# A nanobody against a Bacillota prophage protein

The target was a prophage protein from Bacillota.

Target sequence: MLKINGVAIATPKVYEVTISDLDGESNRNANGKLIRDRIAVKRKIRLEWPPLTQAEISKLLNAVSGVFFTCEFIDPQEGIIKRTMYVGDRTSPAYCFIDGEMKWSGLKMNFVEQ

Starting nanobody, numbered sequentially along the chain: QVQLQESGGGLVQPGGSLRLSCAASGLPLSNNNGGWFRQAPGKEREFVAMIRRSDGKTDYADSVKGRFTISRDNGKNTVYLQMDSLKPEDTAVYYCAALDPIGPSSRGEIYRLSWGQGTQVTVSS

Predicted starting complex, target first:
């Protein structure tokens, strides 16, 4: 469902895309007409995972370990697209005994477009 | 409230065909990207096909290109997946998906991925 630098990662339980305009200063020209400075349209992806095995979480964390990465994801405007992104925020997961085995629980991340 | 209902799954022999349907309520699929995902036992849910709302552009996973065709009928608010030349590797639960707008926020427009209940497709002799 998500690919990081071409590597498929574990399926999140929560997947939300936010599309935001990043506007600059608005001005009026000599005729009084409004001129808008649009800086960018940016995507953010909010992700939450179910409890992950050691193998699953290692693969995921290694894939996003760089400063930036190419993320292939599902965009509400464009469909399947690739963008350069970075991890904005993440939670520290906890190593817990769940359903008879040790897993990493509570991992959440935000991917932010460069 | 958004509801997605899949139908058309079943048992089919290798080389056979099936057509899956996804009827939506509470969400006009003409204004949303519609798609199909699948999950085989013990594997991660994987992308199969998507049709883009704005212009009907289609995207497919490499494993299904040339065999599967996604389409939509806006009058019926339904997305279809025509599956031809089926292989045992196509055996999975197939899920319809849409990006559900969950309302504007102070940080922009937010879309959450919503799933249907799934329909089983089994390809075996």
């Amino acid at each position: 469902m998500l690919k990081i630098n071409g590597v498929a990662i574990a399926t999140p339980k929560v997947y939300e895309v936010t599309i935001s305009d990043l506007d600059g200063e608005s001005n009026r020209n000599a005729n009084g007409k409004l001129i808008r400075d649009r800086i960018a349209v940016k995507r953010k992806i909010r992700l939450e995972w179910p409890p992950l095995t050691q193998a699953e979480i290692s693969k995921l964390l290694n894939a996003v370990s760089g400063v930036f990465f190419t993320c292939e994801f599902i965009d509400p405007q464009e469909g399947i697209i690739k963008r350069t992104m970075y991890v904005g925020d993440r939670t520290s997961p906890a190593y817990c005994f769940i359903d008879g085995e040790m897993k990493w629980s509570g991992l959440k991340m935000n991917f932010v477009e460069q | 409230q958004v509801q997605l209902q899949e139908s058309g799954g079943g048992l089919v022999q290798p080389g056979g065909s099936l057509r899956l349907s996804c009827a939506a309520s509470g969400l006009p699929l003409s204004n949303n990207n519609g798609g199909w995902f699948r999950q085989a036992p013990g594997k991660e849910r994987e992308f199969v096909a998507m049709i883009r709302r704005s212009d009907g552009k289609t995207d497919y996973a490499d494993s299904v290109k040339g065999r599967f065709t996604i389409s939509r009928d806006n009058g019926k608010n339904t997305v279809y997946l025509q599956m031809d030349s089926l292989k045992p590797e196509d055996t999975a639960v197939y899920y319809c998906a849409a990006l559900d707008p969950i309302g504007p926020s102070s940080r922009g427009e937010i879309y959450r991925l919503s799933w249907g209940q799934g329909t089983q497709v089994t390809v075996s002799s």

Nothing was measured at the bench; every structure and every effect on binding is a computed prediction.

## CDR3 and its neighbours in CDR1 and CDR2

The first step made Tyr111Leu/Arg112Asp in the binder's CDR3. Tyr111 had shared a backbone hydrogen bond with target Val17 and rested against target Pro76, while Arg112 formed a salt bridge with target Glu16. The pair likely disfavored complex formation, and strongly. No reliable pose emerged. An aspartate facing Glu16 would turn attraction into repulsion, although losing the aromatic ring may also have mattered.

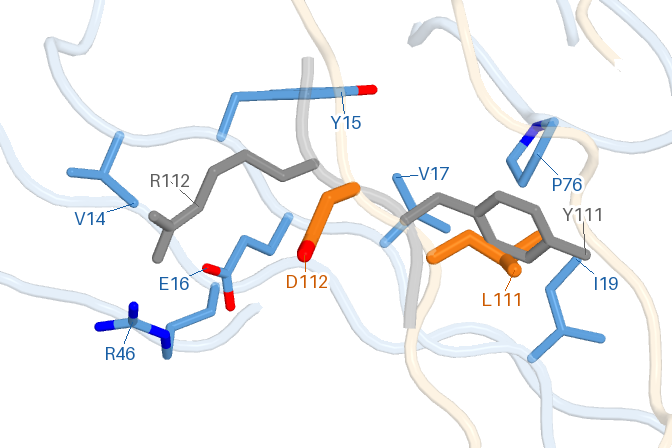
Tyr111Leu/Arg112Asp laid onto the earlier pose near target Glu16, Val17 and Pro76, with old side chains gray, new ones orange and target residues blue. In every panel, a dashed line is a polar contact in that particular model; a bond that most other predictions lack is treated as absent in the text.

Asn33Leu/Ile110Thr was also made from the starting design. In CDR1, Asn33 had touched target Pro76 and hydrogen-bonded to the backbone there and at Asp75; Ile110 lay across target Glu16 and Thr18. With these mutations introduced, the predicted verdict for binding was improvement, and the variant became the incumbent. Leu33 kept the proline contact, and Thr110 hydrogen-bonded to Thr18. Either match, nonpolar with nonpolar or hydroxyl with hydroxyl, could have supplied the gain.

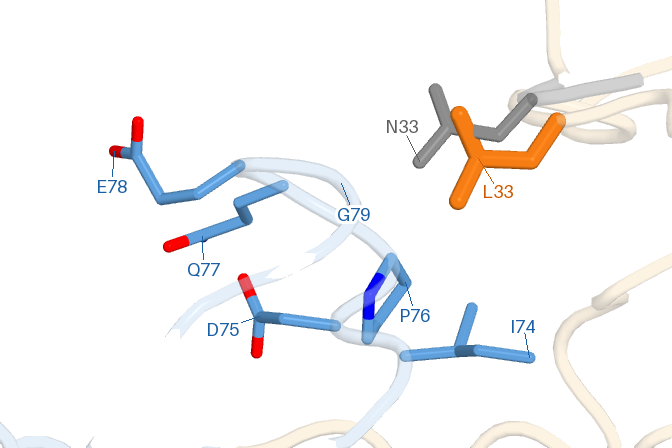
Asn33Leu beside target Ile74, Asp75 and Pro76.

Arg107Ile/Gly108Lys/Leu113Pro returned to CDR3. Arg107 had bonded to the backbone of target Asp21 and paired with Asp23, and Gly108 grazed target Ile19 and Ser20. Leu113 touched target Met1 and Tyr15, pairing backbones with the latter. The computed call: far worse. The binder could not be placed with confidence. Proline lacks the amide hydrogen used in strand pairing, making it a plausible cause alongside the removal of the salt bridge.

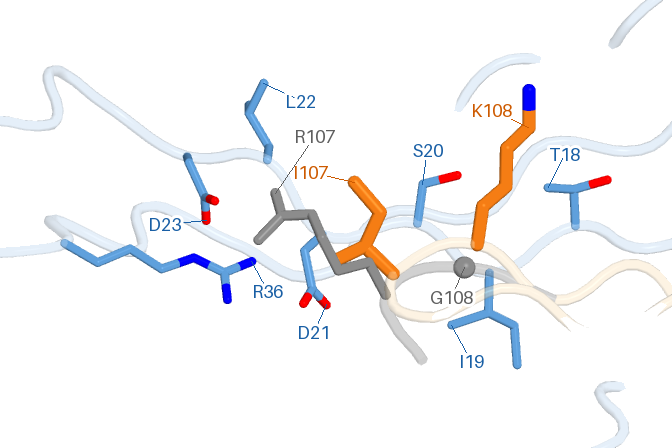
Arg107Ile/Gly108Lys near target Ile19, Ser20, Asp21 and Asp23.

## CDR2 and the rim of the interface

Met50Val/Ser106Arg altered a CDR2 methionine lying against target Gly79 and Ile80, and a CDR3 serine with no lasting partner. These mutations likely disfavored complex formation. Val50 reached only Ile80, Arg106 found no stable contact, and framework Glu44 and Arg45 lost interactions near the target's N-terminus. The shorter, branched valine may have covered this surface less well.

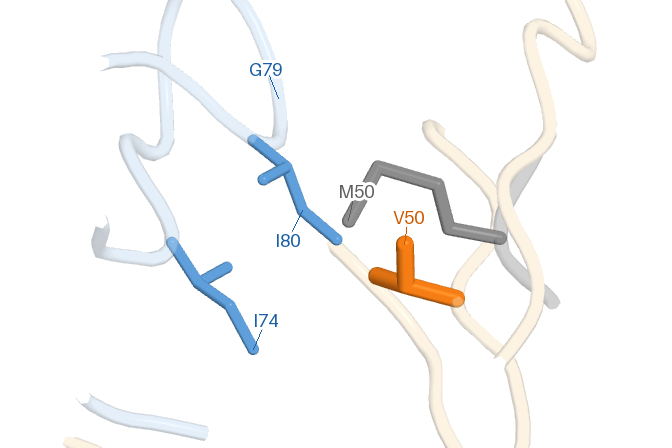
Met50Val facing target Ile74, Gly79 and Ile80.

Next came Arg52Glu/Lys57Arg/Ile102Leu. Arg52 had hydrogen-bonded to the backbone of target Gln77, while Lys57 and Ile102 only brushed target Glu78 and Glu16, respectively. The predicted verdict for binding was essentially no change, so the incumbent stayed. Glu52 gave up the hydrogen bond, and the other two positions remained marginal. That bond was perhaps worth little, unless the accompanying mutations offset its loss.

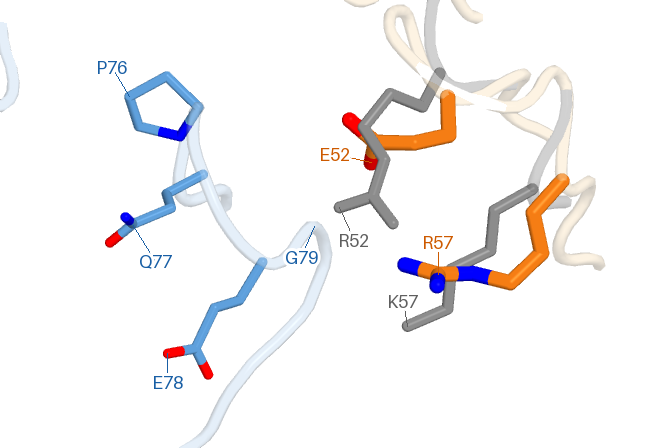
Arg52Glu/Lys57Arg beside target Gln77 and Glu78.

Leu29Ser/Asn32Ser/Pro104Ser put serines into CDR1 and CDR3. Asn32 had skimmed target Pro76, and the other two had no persistent contact. The computed call: better, and all three were carried forward. None of the serines engaged the target steadily, and the contacts that shifted elsewhere did not explain the gain.

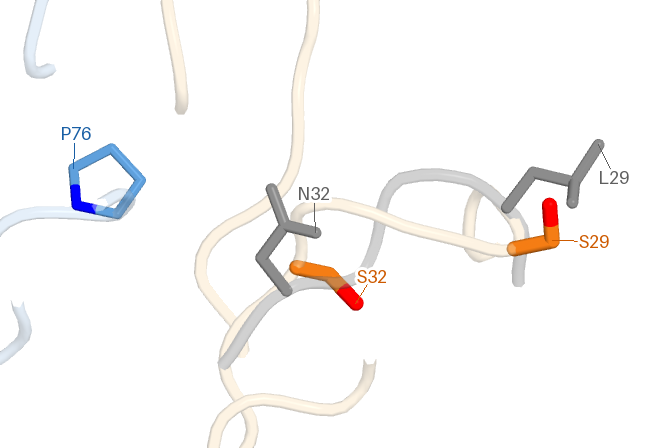
Asn32Ser/Leu29Ser, shown with target Pro76.

## The strand pairing and the surface around target Pro76

Thr110Ser/Tyr111Leu changed the threonine bonded to target Thr18 and the tyrosine spanning target Val17 and Pro76. The pair likely disfavored complex formation by a wide margin. Both new residues kept those interactions, though binder Leu99 lost target Ile74 and gained Val17. Leucine may have reached Pro76 without replacing the broad face that an aromatic ring offers a proline; a cost from Ser110 could not be excluded.

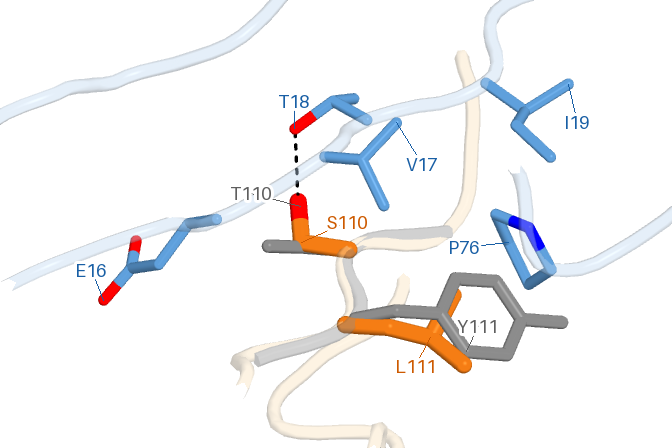
Thr110Ser/Tyr111Leu against target Val17, Thr18 and Pro76.

In Gly108Tyr/Leu113Glu, the glycine had sat lightly by target Ile19 and Ser20, and the leucine against target Met1 and Tyr15. With both replaced, the predicted verdict for binding was severe impairment. No dependable pose was found. Placing a carboxylate in a largely nonpolar site was probably costly, and the tyrosine may have added crowding.

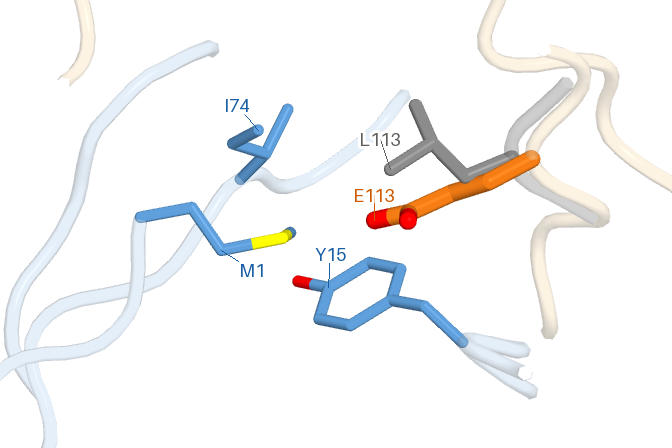
Leu113Glu laid onto the earlier pose, among target Met1, Tyr15 and Ile74.

Gly108Asp/Thr110Val/Tyr111Leu revisited the binder residues facing the target strand from Val17 to Ser20, including the ring on target Pro76. The computed call: worse. Asp108 touched target Thr18 and hydrogen-bonded to Ser20, Val110 met Thr18 without a hydrogen bond, and Leu111 kept the tyrosine's partners. Tyr111Leu had now appeared in three unfavorable variants, which implicated it without isolating it.

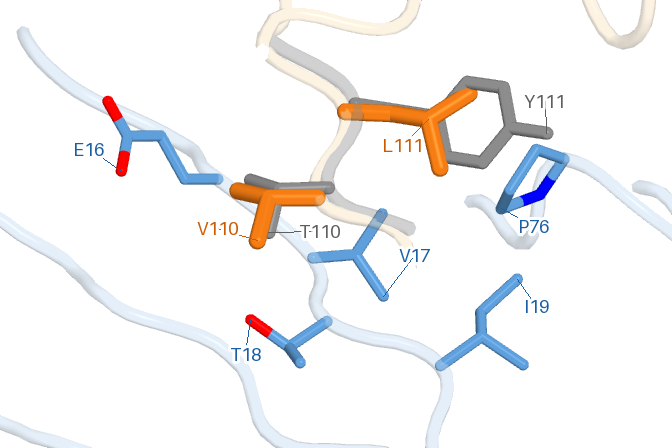
Thr110Val/Tyr111Leu against target Val17, Thr18 and Pro76.

Asp59Ser/Leu99Tyr replaced a CDR2 aspartate at the edge of target Ile80 and a CDR3 leucine nestled among target Tyr15, Ile74 and Pro76. The mutations likely disfavored complex formation. Ser59 made no lasting contact. Tyr99 reached target Val17 and bonded to the Ile74 backbone but left Tyr15, while binder Arg45, Leu113 and Trp115 all lost interactions with target Met1. The larger ring may have pushed that neighbouring patch apart.

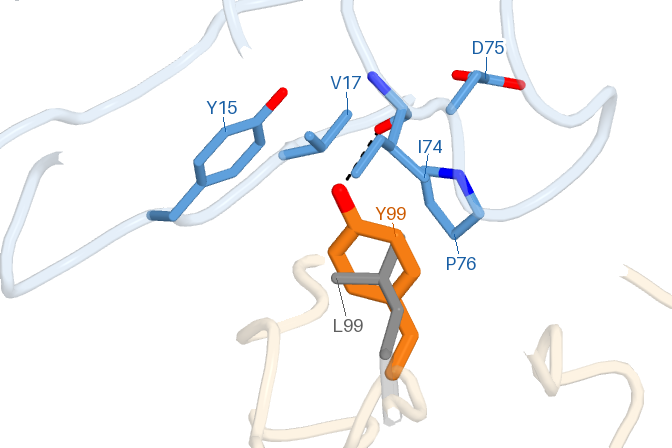
Leu99Tyr among target Tyr15, Val17, Ile74 and Pro76.

Met50Tyr/Arg52Tyr/Tyr111Met added rings to CDR2 and removed one from CDR3. Met50 had covered target Ile74, Gly79 and Ile80, Arg52 had bonded to the target's Gln77 backbone, and Tyr111 had leaned on target Pro76. The predicted verdict for binding was a large impairment. Tyr52 made hydrogen bonds along the target backbone from Asp75 to Gly79, but Tyr50 lost Ile80 and binder Leu33 lost Pro76. Met111 retained its predecessor's contacts. The new bonds apparently could not offset crowding in CDR2, the missing ring at 111, or both.

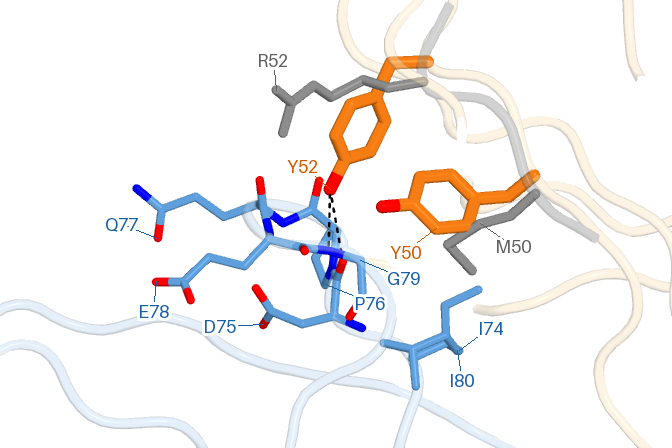
Met50Tyr/Arg52Tyr along the target segment from Ile74 to Ile80.

Glu109Lys/Tyr111Val changed two residues whose backbones paired with target Ile19 and Val17, respectively. The computed call: worse. Both backbone bonds survived and Val111 still touched target Pro76, so the contacts offered no explanation. The result did fit a preference for an aromatic residue at 111, although the charge reversal could have contributed.

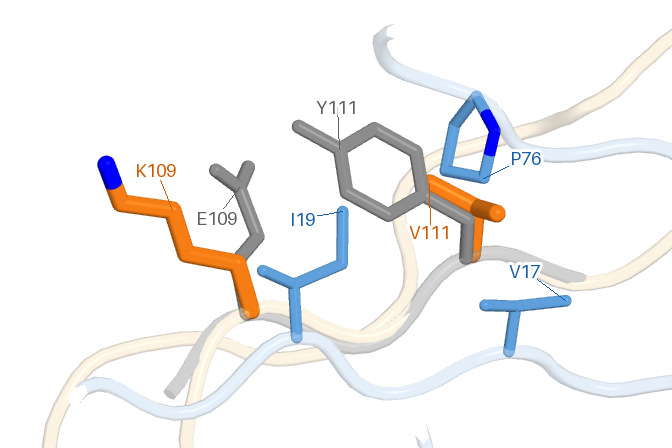
Glu109Lys/Tyr111Val beside target Val17, Ile19 and Pro76.

## The ends of the paired strand

Gly108Ala/Glu109Ile/Leu113Ile altered the glycine near target Ser20, the glutamate paired with target Ile19 and the leucine on target Met1 and Tyr15. Together they likely left complex formation about unaffected, and none was kept. Ala108 settled against Ser20, Ile113 held Tyr15 but not Met1, and both 109 and 113 kept their backbone bonds. Unlike proline or glutamate, isoleucine is both nonpolar and well suited to a strand, which may explain the tolerance at 113.

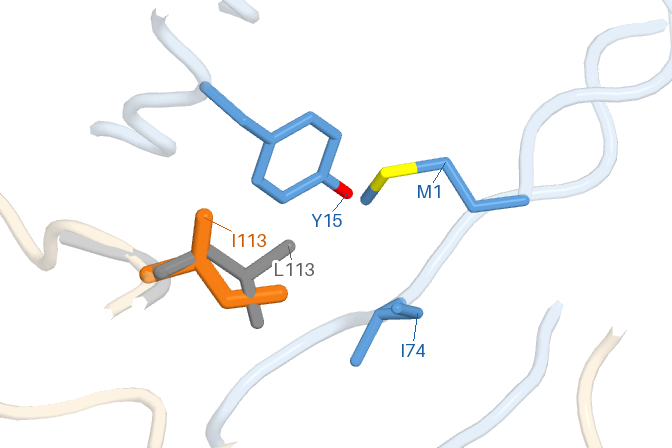
Leu113Ile among target Met1, Tyr15 and Ile74.

Pro28Thr/Lys57Arg/Gly108Ser involved all three CDRs. Pro28 had no regular partner, Lys57 hardly reached target Glu78, and Gly108 grazed target Ile19 and Ser20. With these introduced, the predicted verdict for binding was improvement, giving a new incumbent. Arg57 lay along Glu78 and bonded to its backbone, Ser108 contacted Ser20, and Thr28 remained unengaged. The closer contacts may have helped, but Lys57Arg and a small side chain at 108 had each appeared in neutral steps, so no single mutation could be credited.

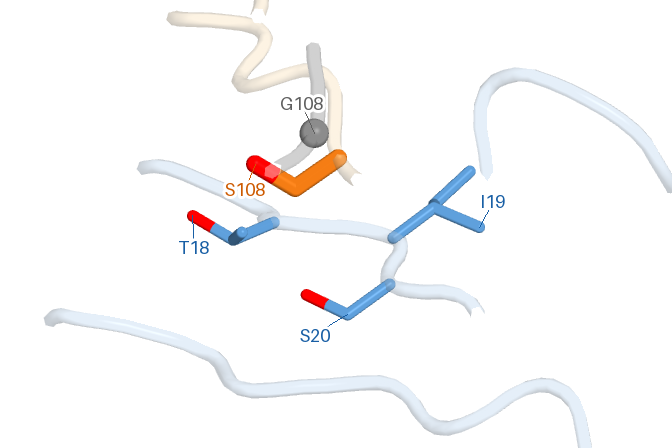
Gly108Ser next to target Thr18, Ile19 and Ser20.

Ser106Glu/Arg107Gln/Glu109Arg rearranged the charges of CDR3. Ser106 had no steady partner, while Arg107 and Glu109 paired backbones with target Asp21 and Ile19. The computed call: no real difference, and the incumbent remained. Both bonds persisted, and Glu106 only brushed target Arg36. Positions 107 and 109 seemed to act mainly through the main chain, which would explain their tolerance of altered charge.

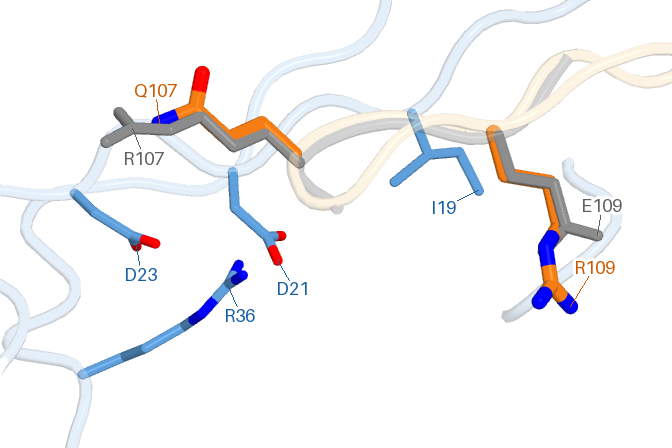
Arg107Gln/Glu109Arg near target Ile19, Asp21, Asp23 and Arg36.

## Binder position 33 and the target loop at Pro76

Leu33Arg/Asp59Arg replaced the leucine resting on target Ile74 and Pro76 and the aspartate bordering target Ile80. The pair likely disfavored complex formation. Arg33 bonded to the target backbone at Pro76 and Gln77, and Arg59 did so at Glu78. However, position 33 lost Ile74, and binder Arg52 lost its bond to Gln77. The clustered arginines may have repelled one another and competed for the same carbonyls.

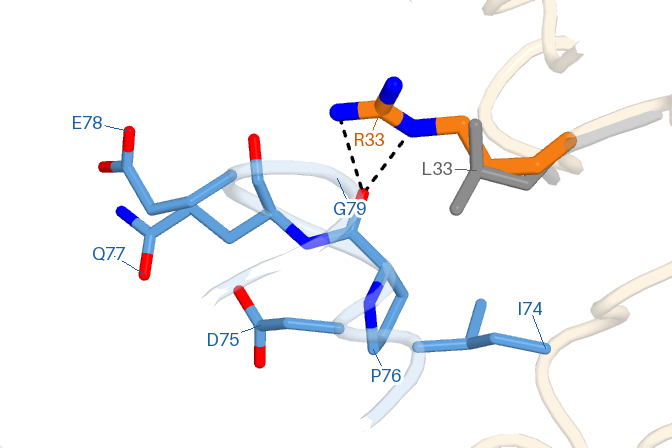
Leu33Arg beside target Ile74, Pro76 and Gln77.

Leu33Thr/Ser108Gly/Tyr111Trp changed that same leucine, the serine against target Ser20 and the tyrosine on target Pro76. The predicted verdict for binding was no appreciable change, and the incumbent was retained. Thr33 and Gly108 made only glancing contacts, whereas Trp111 kept the tyrosine's interactions and extended to target Ile19. A larger aromatic residue thus appeared acceptable, and its extra reach may have balanced losses at the other two positions.

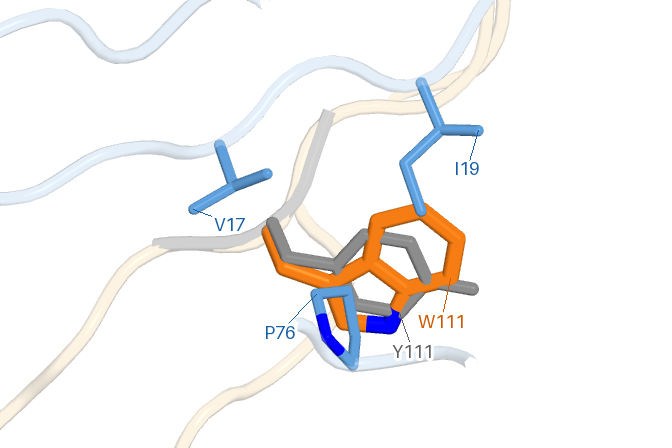
Tyr111Trp among target Val17, Ile19 and Pro76.

Leu33Ala/Leu99Phe altered two leucines that shared target Ile74 and Pro76, with Leu99 also touching target Tyr15. The computed call: worse. Ala33 kept only Pro76, while Phe99 added target Val17 and Asp75 to the leucine's partners. As with tyrosine, a ring at 99 may have been too bulky despite its wider reach, though trimming residue 33 could also have been responsible.

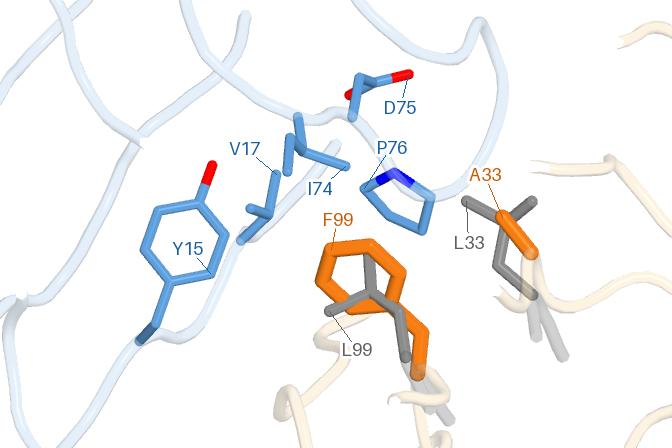
Leu33Ala/Leu99Phe among target Tyr15, Val17, Ile74, Asp75 and Pro76.

## The interface as a whole

The best design was the incumbent established by Pro28Thr/Lys57Arg/Gly108Ser, which also carried Asn33Leu/Ile110Thr and Leu29Ser/Asn32Ser/Pro104Ser. It was predicted to be far better than the start, and its interface was modelled with confidence.

Final sequence: QVQLQESGGGLVQPGGSLRLSCAASGLTSSNSLGGWFRQAPGKEREFVAMIRRSDGRTDYADSVKGRFTISRDNGKNTVYLQMDSLKPEDTAVYYCAALDPIGSSSRSETYRLSWGQGTQVTVSS

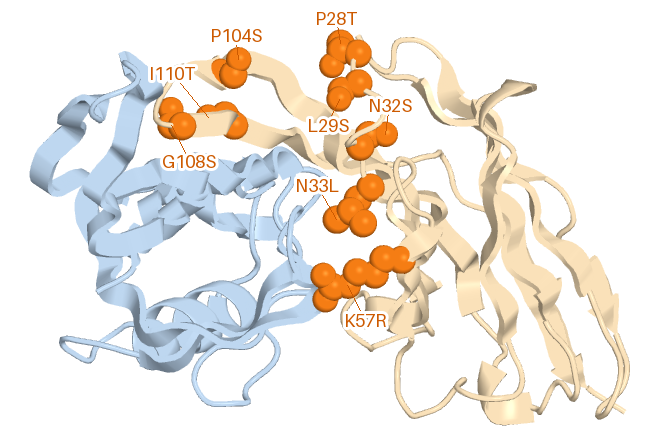
The final complex, with the target pale blue, the binder pale orange and the side chains that differ from the start as orange spheres.

The predictions favored a CDR3 that ran alongside the target's strand, with the backbones of binder residues 107, 109, 111 and 113 bonded to target Asp21, Ile19, Val17 and Tyr15. Side chains at 107 and 109 could vary. Between the paired positions, the favored designs had a small residue at 108, a threonine at 110 bonded to target Thr18, and an arginine at 112 opposite target Glu16.

They also favored a fitted nonpolar cover over target Met1, Tyr15, Ile74 and Pro76: tyrosine or tryptophan at binder position 111, leucine at 33 and 99, and leucine or isoleucine at 113, supported by framework Phe37 and Trp115. Binder Phe47, Met50, Arg52 and Arg57 completed the interface along target Gln77 to Ile80.

Because mutations always came in groups, the cautions are inferences. The predictions argued against a nonaromatic residue at binder position 111, proline or glutamate at 113, an acid at 112, a ring at 99, valine or tyrosine at 50, and added arginines at 33 and 59. They favored preserving the strand pairing and the nonpolar fit over gaining hydrogen bonds at their expense.